Researcher: How does a nanobody grip a site made mostly of aromatic and aliphatic side chains, with a few lysines among them? The target is a bacterial polyhydroxyalkanoic acid synthase, possibly just one domain of it.

Target sequence: MHIQVPYKHSKDKLDAYNKTKSIITSDYFNQWDVEVEIECAEEHPRIIVQGSGFRLQVNFEETSCEAYLELGLKYKLFQGIIEKKITNELSRKL

Starting nanobody: QVQLQESGGGLVQPGGSLRLSCAASGSISSIDVMGWYRQTPGNQRELVATISDGGSTLYADSLKGRFTISRENAENTVYLQMNSLKPEDTAIYYCKYAQPVGLLGILEYWGQGTQVTVSS

In silico complex, binder last:
């Protein structure tokens, strides 16, 4: 699943990356008992979140962030609402 | 907090039918999924069927055609119609209620289980 979010509140891709990095932390997911491994690569820039049953990759392009989401069976039942929640959160912050 | 009350299990002969019911109460979400899982000793719980608030269903491939899940939204009750029962369908059947929370959180609630035994 691919989500594209144009920047509205970010100066450039590095600004969007730094904002997202400060929000998407292990503590952010722990509040819902979701354990994740997070990889942040400033050189792209890119953030990868790997959890049980999902993988989220966010690539920060020149004018938009491009999020790629892979969902296992547990999450597939809620795929539409998850997609909407991610899109809304990114659009509001970036 | 969601409470689940299951009913309808029991002993049946091969080829027989049973209808399981599960009523959910408490903090029910307008967006949720209810379903049935089953478990035999020494094995993990396996999916039988799920149904969303919008009526979308998912079945385990091996059970297609014999089992039908349905839902009555006004009473938050899910049903599992089990036809042409075989001895290998013998298991504890668990009702599950799931609702999304936050960005990627899922709250899951399980019933206590009801025994289904298929034997002559």
């Amino acid at each position: 699943m691919h989500i594209q979010v144009p920047y509205k509140h970010s100066k450039d891709k590095l600004d969007a990356y730094n904002k997202t990095k400060s929000i998407i932390t292990s503590d952010y997911f722990n509040q819902w008992d979701v354990e994740v491994e997070i990889e942040c690569a400033e050189e792209h820039p890119r953030i990868i979140v790997q959890g049980s049953g999902f993988r989220l990759q966010v690539n920060f392009e020149e004018t938009s962030c491009e999020a790629y989401l892979e969902l296992g069976l547990k999450y597939k039942l809620f795929q539409g609402i998850i997609e909407k929640k991610i899109t809304n959160e990114l659009s509001r912050k970036l | 907090q969601v409470q689940l009350q299951e009913s309808g299990g029991g002993l049946v002969q091969p080829g027989g039918s049973l209808r399981l019911s599960c009523a959910a109460s408490g903090s029910i979400s307008s967006i949720d999924v209810m379903g049935w899982y089953r478990q035999t000793p020494g094995n993990q719980r396996e999916l039988v069927a799920t149904i969303s608030d919008g009526g979308s269903t998912l079945y385990a491939d091996s059970l297609k055609g014999r089992f039908t899940i349905s839902r009555e939204n006004a009473e938050n009750t899910v049903y599992l119609q089990m036809n042409s029962l075989k001895p290998e369908d013998t298991a504890i059947y668990y009702c599950k209620y799931a609702q999304p929370v936050g960005l990627l959180g899922i709250l899951e609630y399980w019933g206590q289980g009801t025994q289904v035994t298929v034997s002559s």

Modeller: Such a surface calls for burying nonpolar groups without crowding them. All structures and outcomes here come from a structural model, so they are plausible predictions that no measurement has confirmed. Numbering runs sequentially along each chain.

The binder's CDR3 makes most of the contact. Its L104 sits among target F29, F54, Y75 and I82, with a backbone hydrogen bond to Y75, while binder V101, L103 and I106 surround it. CDR1 and CDR2 touch the target between L73 and I81.

Researcher: Each round mutates the parent sequence, the best design so far. What happens with G102Y, G105S and I106P in CDR3?

Modeller: Computed binding drops sharply, and the model finds no reliable placement. In the parent, G102 hydrogen-bonds through its backbone to target K85, and I106 lies against target K74, Y75 and F78. Replacing two glycines and adding a proline may distort the loop, but the effects cannot be separated.

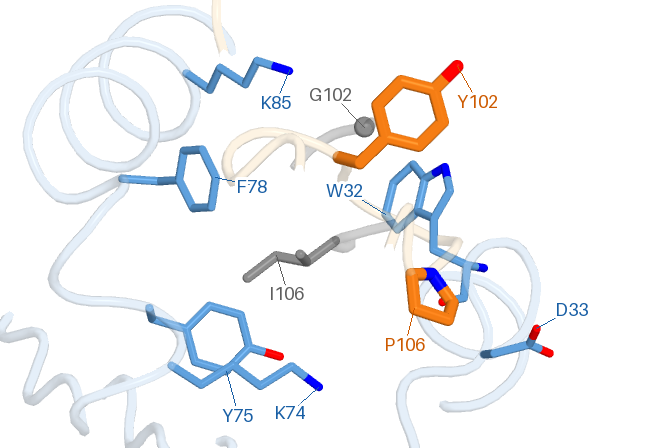
I106P and G102Y overlaid on the parent's pose near target W32, Y75, F78 and K85, with old side chains gray, new ones orange and target residues blue. Dashes in these pictures mark polar contacts in a single prediction; a bond that most other predictions lack is treated as absent in the text.

Researcher: What about L104R?

Modeller: It scores far below the parent, with no trustworthy pose. Arginine would bring a charge among the target's nonpolar F29, F54 and I82, where shedding its water is probably costly.

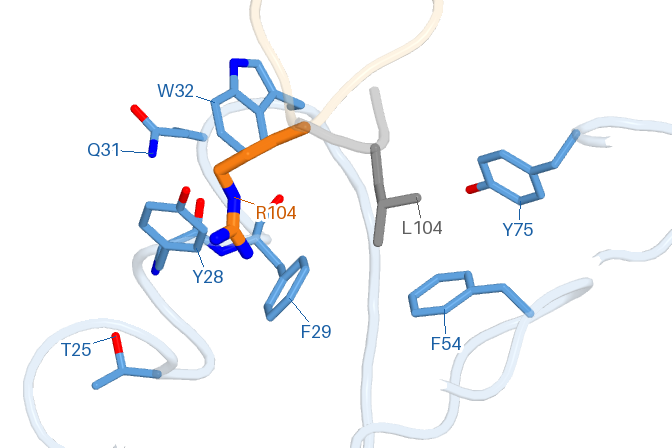
L104R overlaid on the parent's pose near target F29, F54 and Y75.

Researcher: And V101P with L104F?

Modeller: The modelled interaction gets weaker, and the pose is uncertain. One mutation stiffens the backbone where valine meets target W32, while the other enlarges the side chain facing target F54. This round alone cannot say which is responsible.

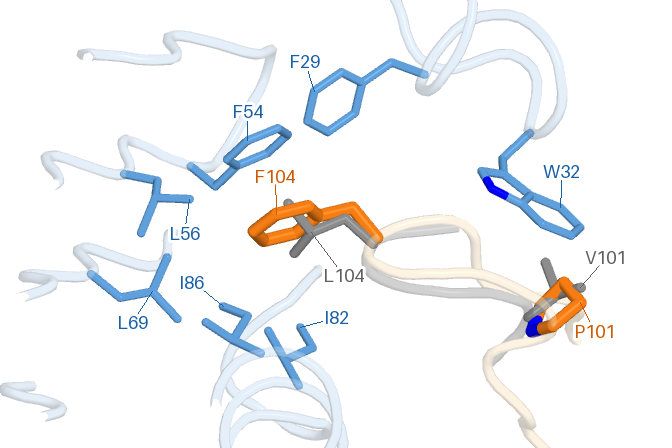
V101P and L104F near target F29, W32, F54 and I82.

Researcher: How does G102T fare?

Modeller: Computed binding goes down, again without a dependable pose. Threonine's branched side chain may crowd this part of the loop or disfavor the backbone shape that reaches target K85.

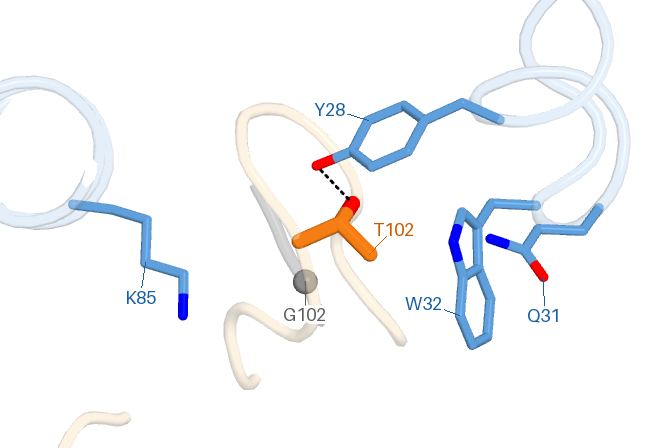
G102T near target Y28, W32 and K85.

Researcher: Suppose G102W, L103Y and I106V come together.

Modeller: That variant scores far below the parent and cannot be placed with confidence. L103 normally rests against target Y28, K85 and I86. Two adjacent large rings may not fit there, and valine has less reach toward target Y75 and F78, but no single cause is isolated.

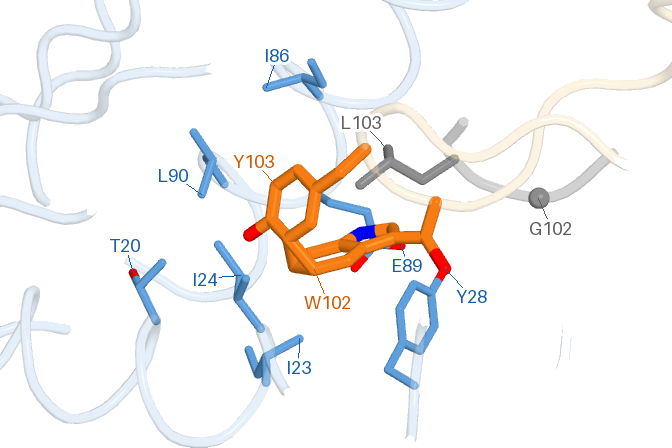
G102W and L103Y near target I24, Y28 and I86.

Researcher: What does L104F do alone?

Modeller: The modelled interaction gets much stronger, making this the new parent. Phenylalanine keeps all of leucine's partners and the hydrogen bond to Y75, and also reaches target V34, L69 and L71. The ring seems to fill the hydrophobic pocket more completely. That points to V101P as the liability in the earlier pair.

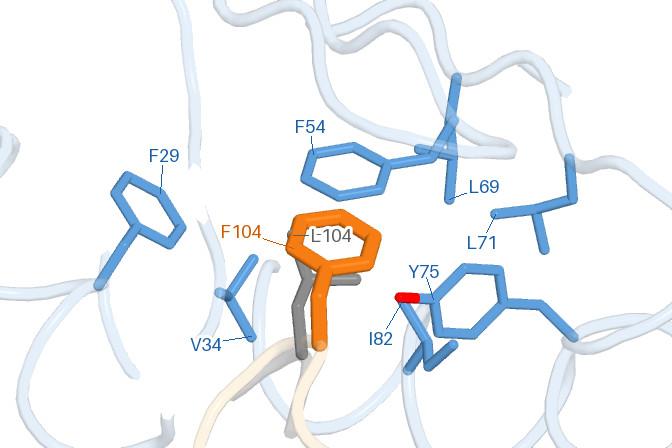
L104F among target F29, V34, F54, L69, L71, Y75 and I82.

Researcher: Next come D32N in CDR1, G102A and I106L.

Modeller: Computed binding goes up, and all three carry forward. A102 gives up the hydrogen bond to target K85 but meets target W32. L106 keeps Y75 and F78 as partners, and N32, like the aspartate, only grazes F78. Elsewhere, binder L58 gains target K76 and L77, while binder L103 loses Y28 and F29. A methyl against tryptophan is plausibly useful, though the credit belongs to the set.

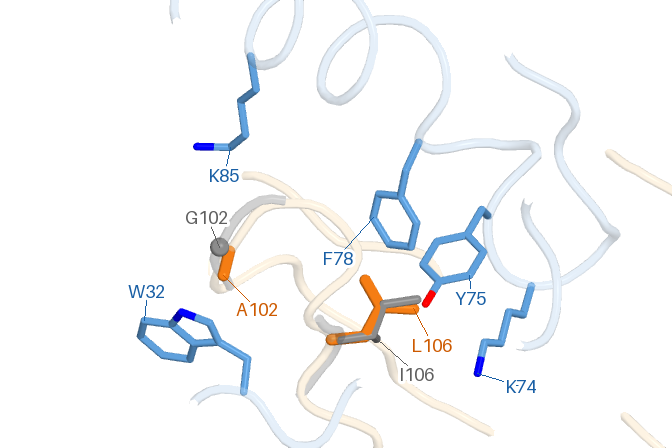
G102A and I106L near target W32, Y75, F78 and K85.

Researcher: What follows from Q99I with A102M?

Modeller: The modelled interaction weakens greatly, leaving no credible pose. Q99 only brushes target F78, whereas A102 sits against W32. Every variant with something larger than alanine at 102 has lost ground, which suggests limited room, although Q99I could contribute.

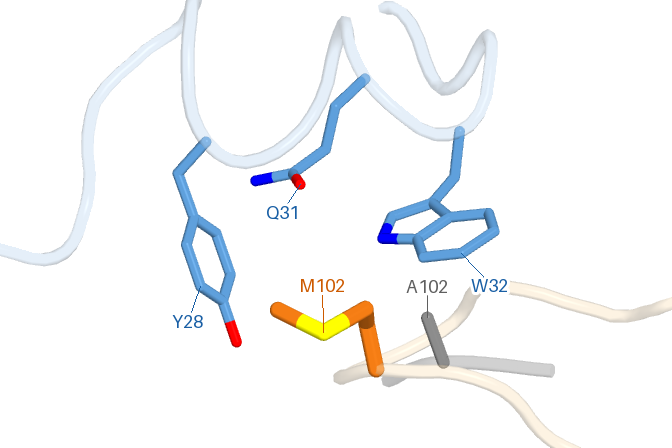
A102M near target Y28, Q31 and W32.

Researcher: And A98S with G105A?

Modeller: This pair scores above the parent and replaces it. S98 retains alanine's contact with target F78. G105 hardly reaches target W32 and V34, but A105 settles against W32. Its methyl may fill a gap or steady the loop, though the serine's share is unknown.

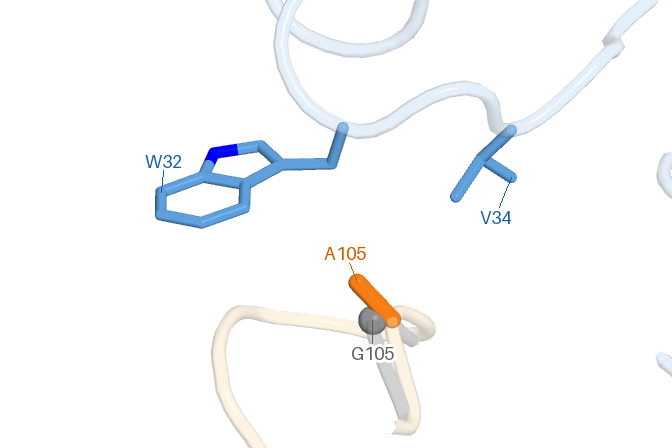
G105A beside target W32 and V34.

Researcher: Over in CDR2, what about S56F?

Modeller: Computed binding is essentially unchanged, so the parent stays. Both residues merely skim target L77, so the ring probably buries little. A new contact between binder L47 and target L73 brings no evident benefit.

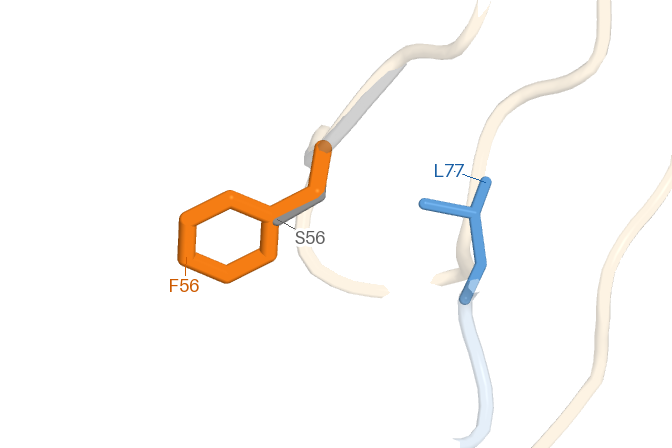
S56F beside target L77.

Researcher: How does F104I compare?

Modeller: It scores far below the parent. Isoleucine keeps target F54, L69 and I82, adds F29 and I86, and preserves the backbone hydrogen bond, but it no longer nestles against Y75. Leucine and phenylalanine both do. Shape therefore seems to matter as well as hydrophobicity, with a flat ring fitting best.

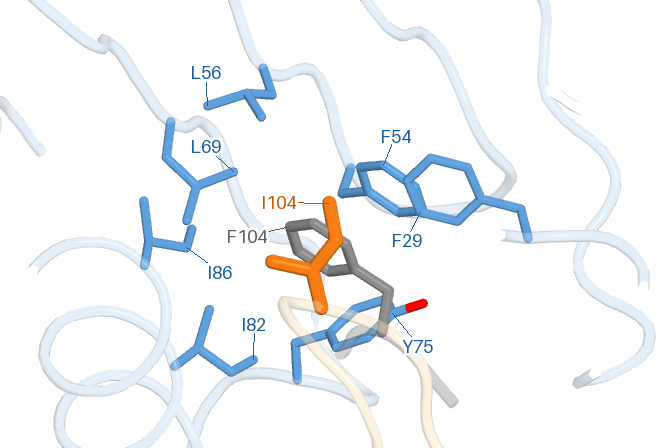
F104I among target F29, F54, L69, Y75, I82 and I86.

Researcher: What about V101P by itself?

Modeller: The modelled interaction gets weaker. Proline still touches target W32, and binder I31 and L106 even gain contacts, so these do not explain the loss. Proline may restrict the loop unfavorably, consistent with its earlier appearance.

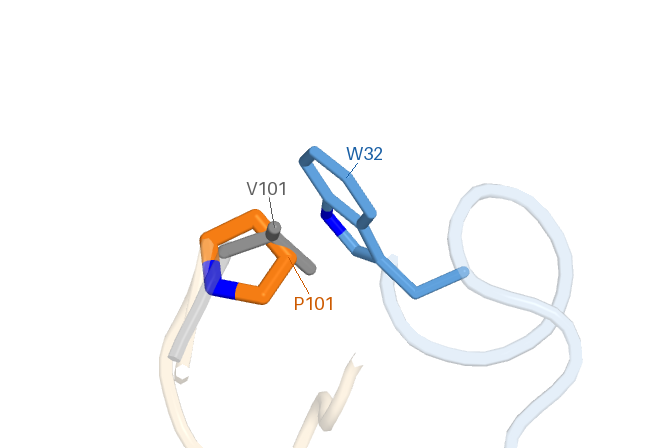
V101P beside target W32.

Researcher: Take N32H, I51W and S98D together.

Modeller: Computed binding falls steeply. H32 stays at the fringe of target F78, W51 loses isoleucine's faint touch on target L77, and binder L58 loses K76 and L77. D98 still meets F78, placing a negative charge against a nonpolar ring. Either that charge or a disturbed CDR2 could be costly.

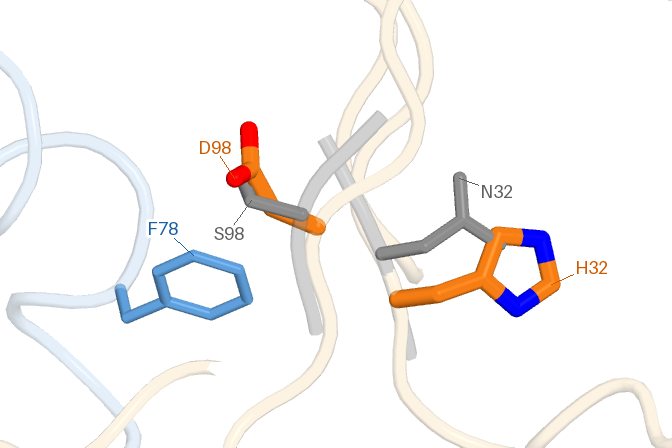
S98D and N32H near target F78.

Researcher: What do K96F and P100I do?

Modeller: They score about level with the parent and are not kept. I100 extends proline's contact with target F78 to I81 and I82, while F96 loses lysine's marginal contact with target K74. The mutations may offset each other, or the added contacts may be worth little.

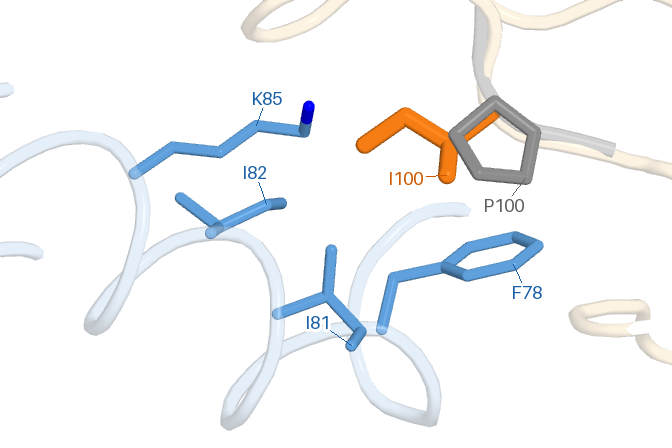
P100I near target F78, I81, I82 and K85.

Researcher: And the charge reversal D53R in CDR2?

Modeller: Computed binding holds about steady, and the parent remains. Neither side chain makes lasting contact with the target, which probably explains the indifference.

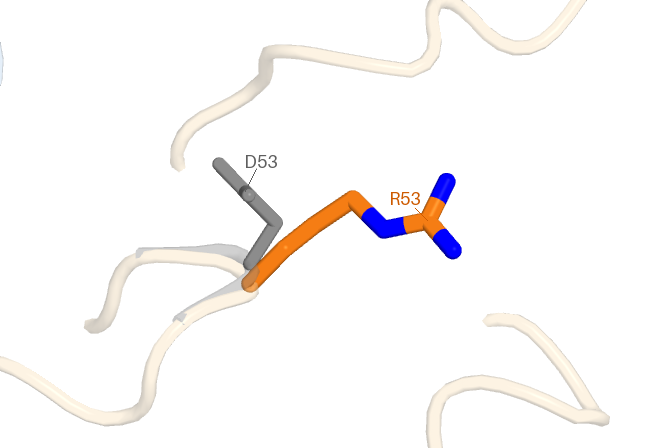
D53R, with no target residue near enough to be drawn.

Researcher: How about L58F with L106K?

Modeller: The modelled interaction gets far weaker, and the placement becomes unreliable. L58 lies along target K76 and L77, and L106 against Y75 and F78. Lysine would put a charge beside those rings and near target K74, a likely penalty, but the bulkier F58 may also interfere.

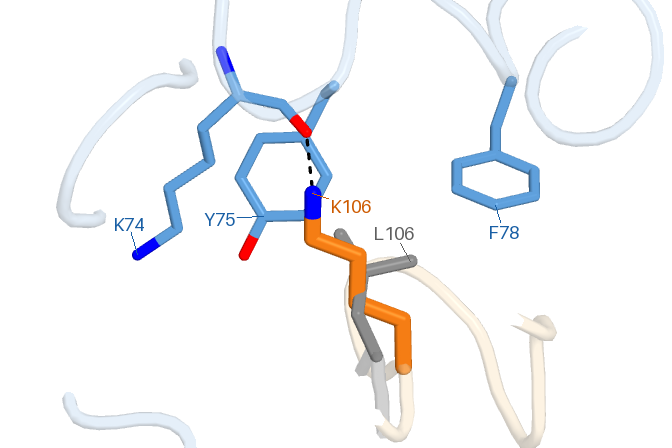
L106K near target K74, Y75 and F78.

Researcher: And L106M?

Modeller: It scores below the parent. Methionine keeps target Y75 and F78, and binder L58 gains L73, so the contacts offer no clear reason. A more flexible side chain may cost more to hold in place.

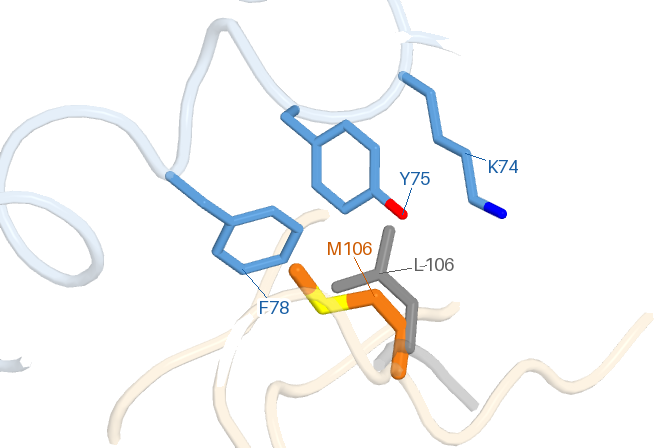
L106M near target K74, Y75 and F78.

Researcher: Which design comes out best overall?

Modeller: The one carrying D32N, A98S, G102A, L104F, G105A and I106L. It scores far above the start, with a confidently predicted interface.

Final nanobody: QVQLQESGGGLVQPGGSLRLSCAASGSISSINVMGWYRQTPGNQRELVATISDGGSTLYADSLKGRFTISRENAENTVYLQMNSLKPEDTAIYYCKYSQPVALFALLEYWGQGTQVTVSS

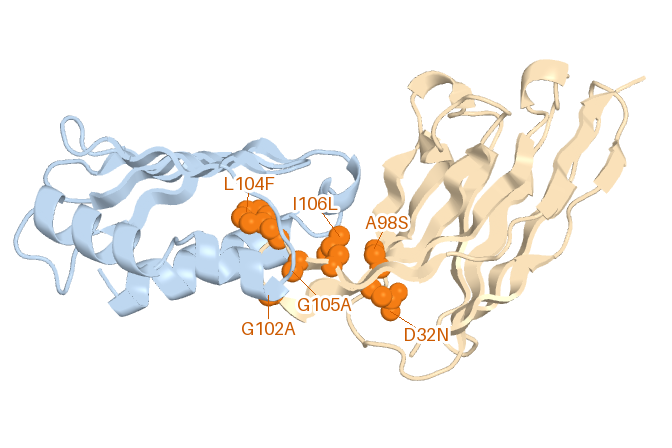
The final complex, with the target pale blue, the binder pale orange and side chains that differ from the start as orange spheres.

Researcher: So what does this target want from a binder?

Modeller: The predictions favor a hydrophobic CDR3 anchored by phenylalanine at 104, set among target F54, L69, Y75 and I82 and hydrogen-bonded through its backbone to Y75. They favor valine at 101 and small alanines at 102 and 105 against target W32, and leucine at 106 against Y75 and F78, although the alanines and that leucine arrived in combinations. Binder I31, V33, L58, S98, P100 and L103 supply the surrounding contacts, mostly nonpolar.

They disfavor arginine or isoleucine at 104, proline at 101, threonine at 102 and methionine at 106. Less certainly, they argue against bulk at 102 and charge at 98 or 106. The mutations at peripheral positions 53 and 56 make little difference, so the predicted gains lie mainly in fitting CDR3 closely to the target's nonpolar surface.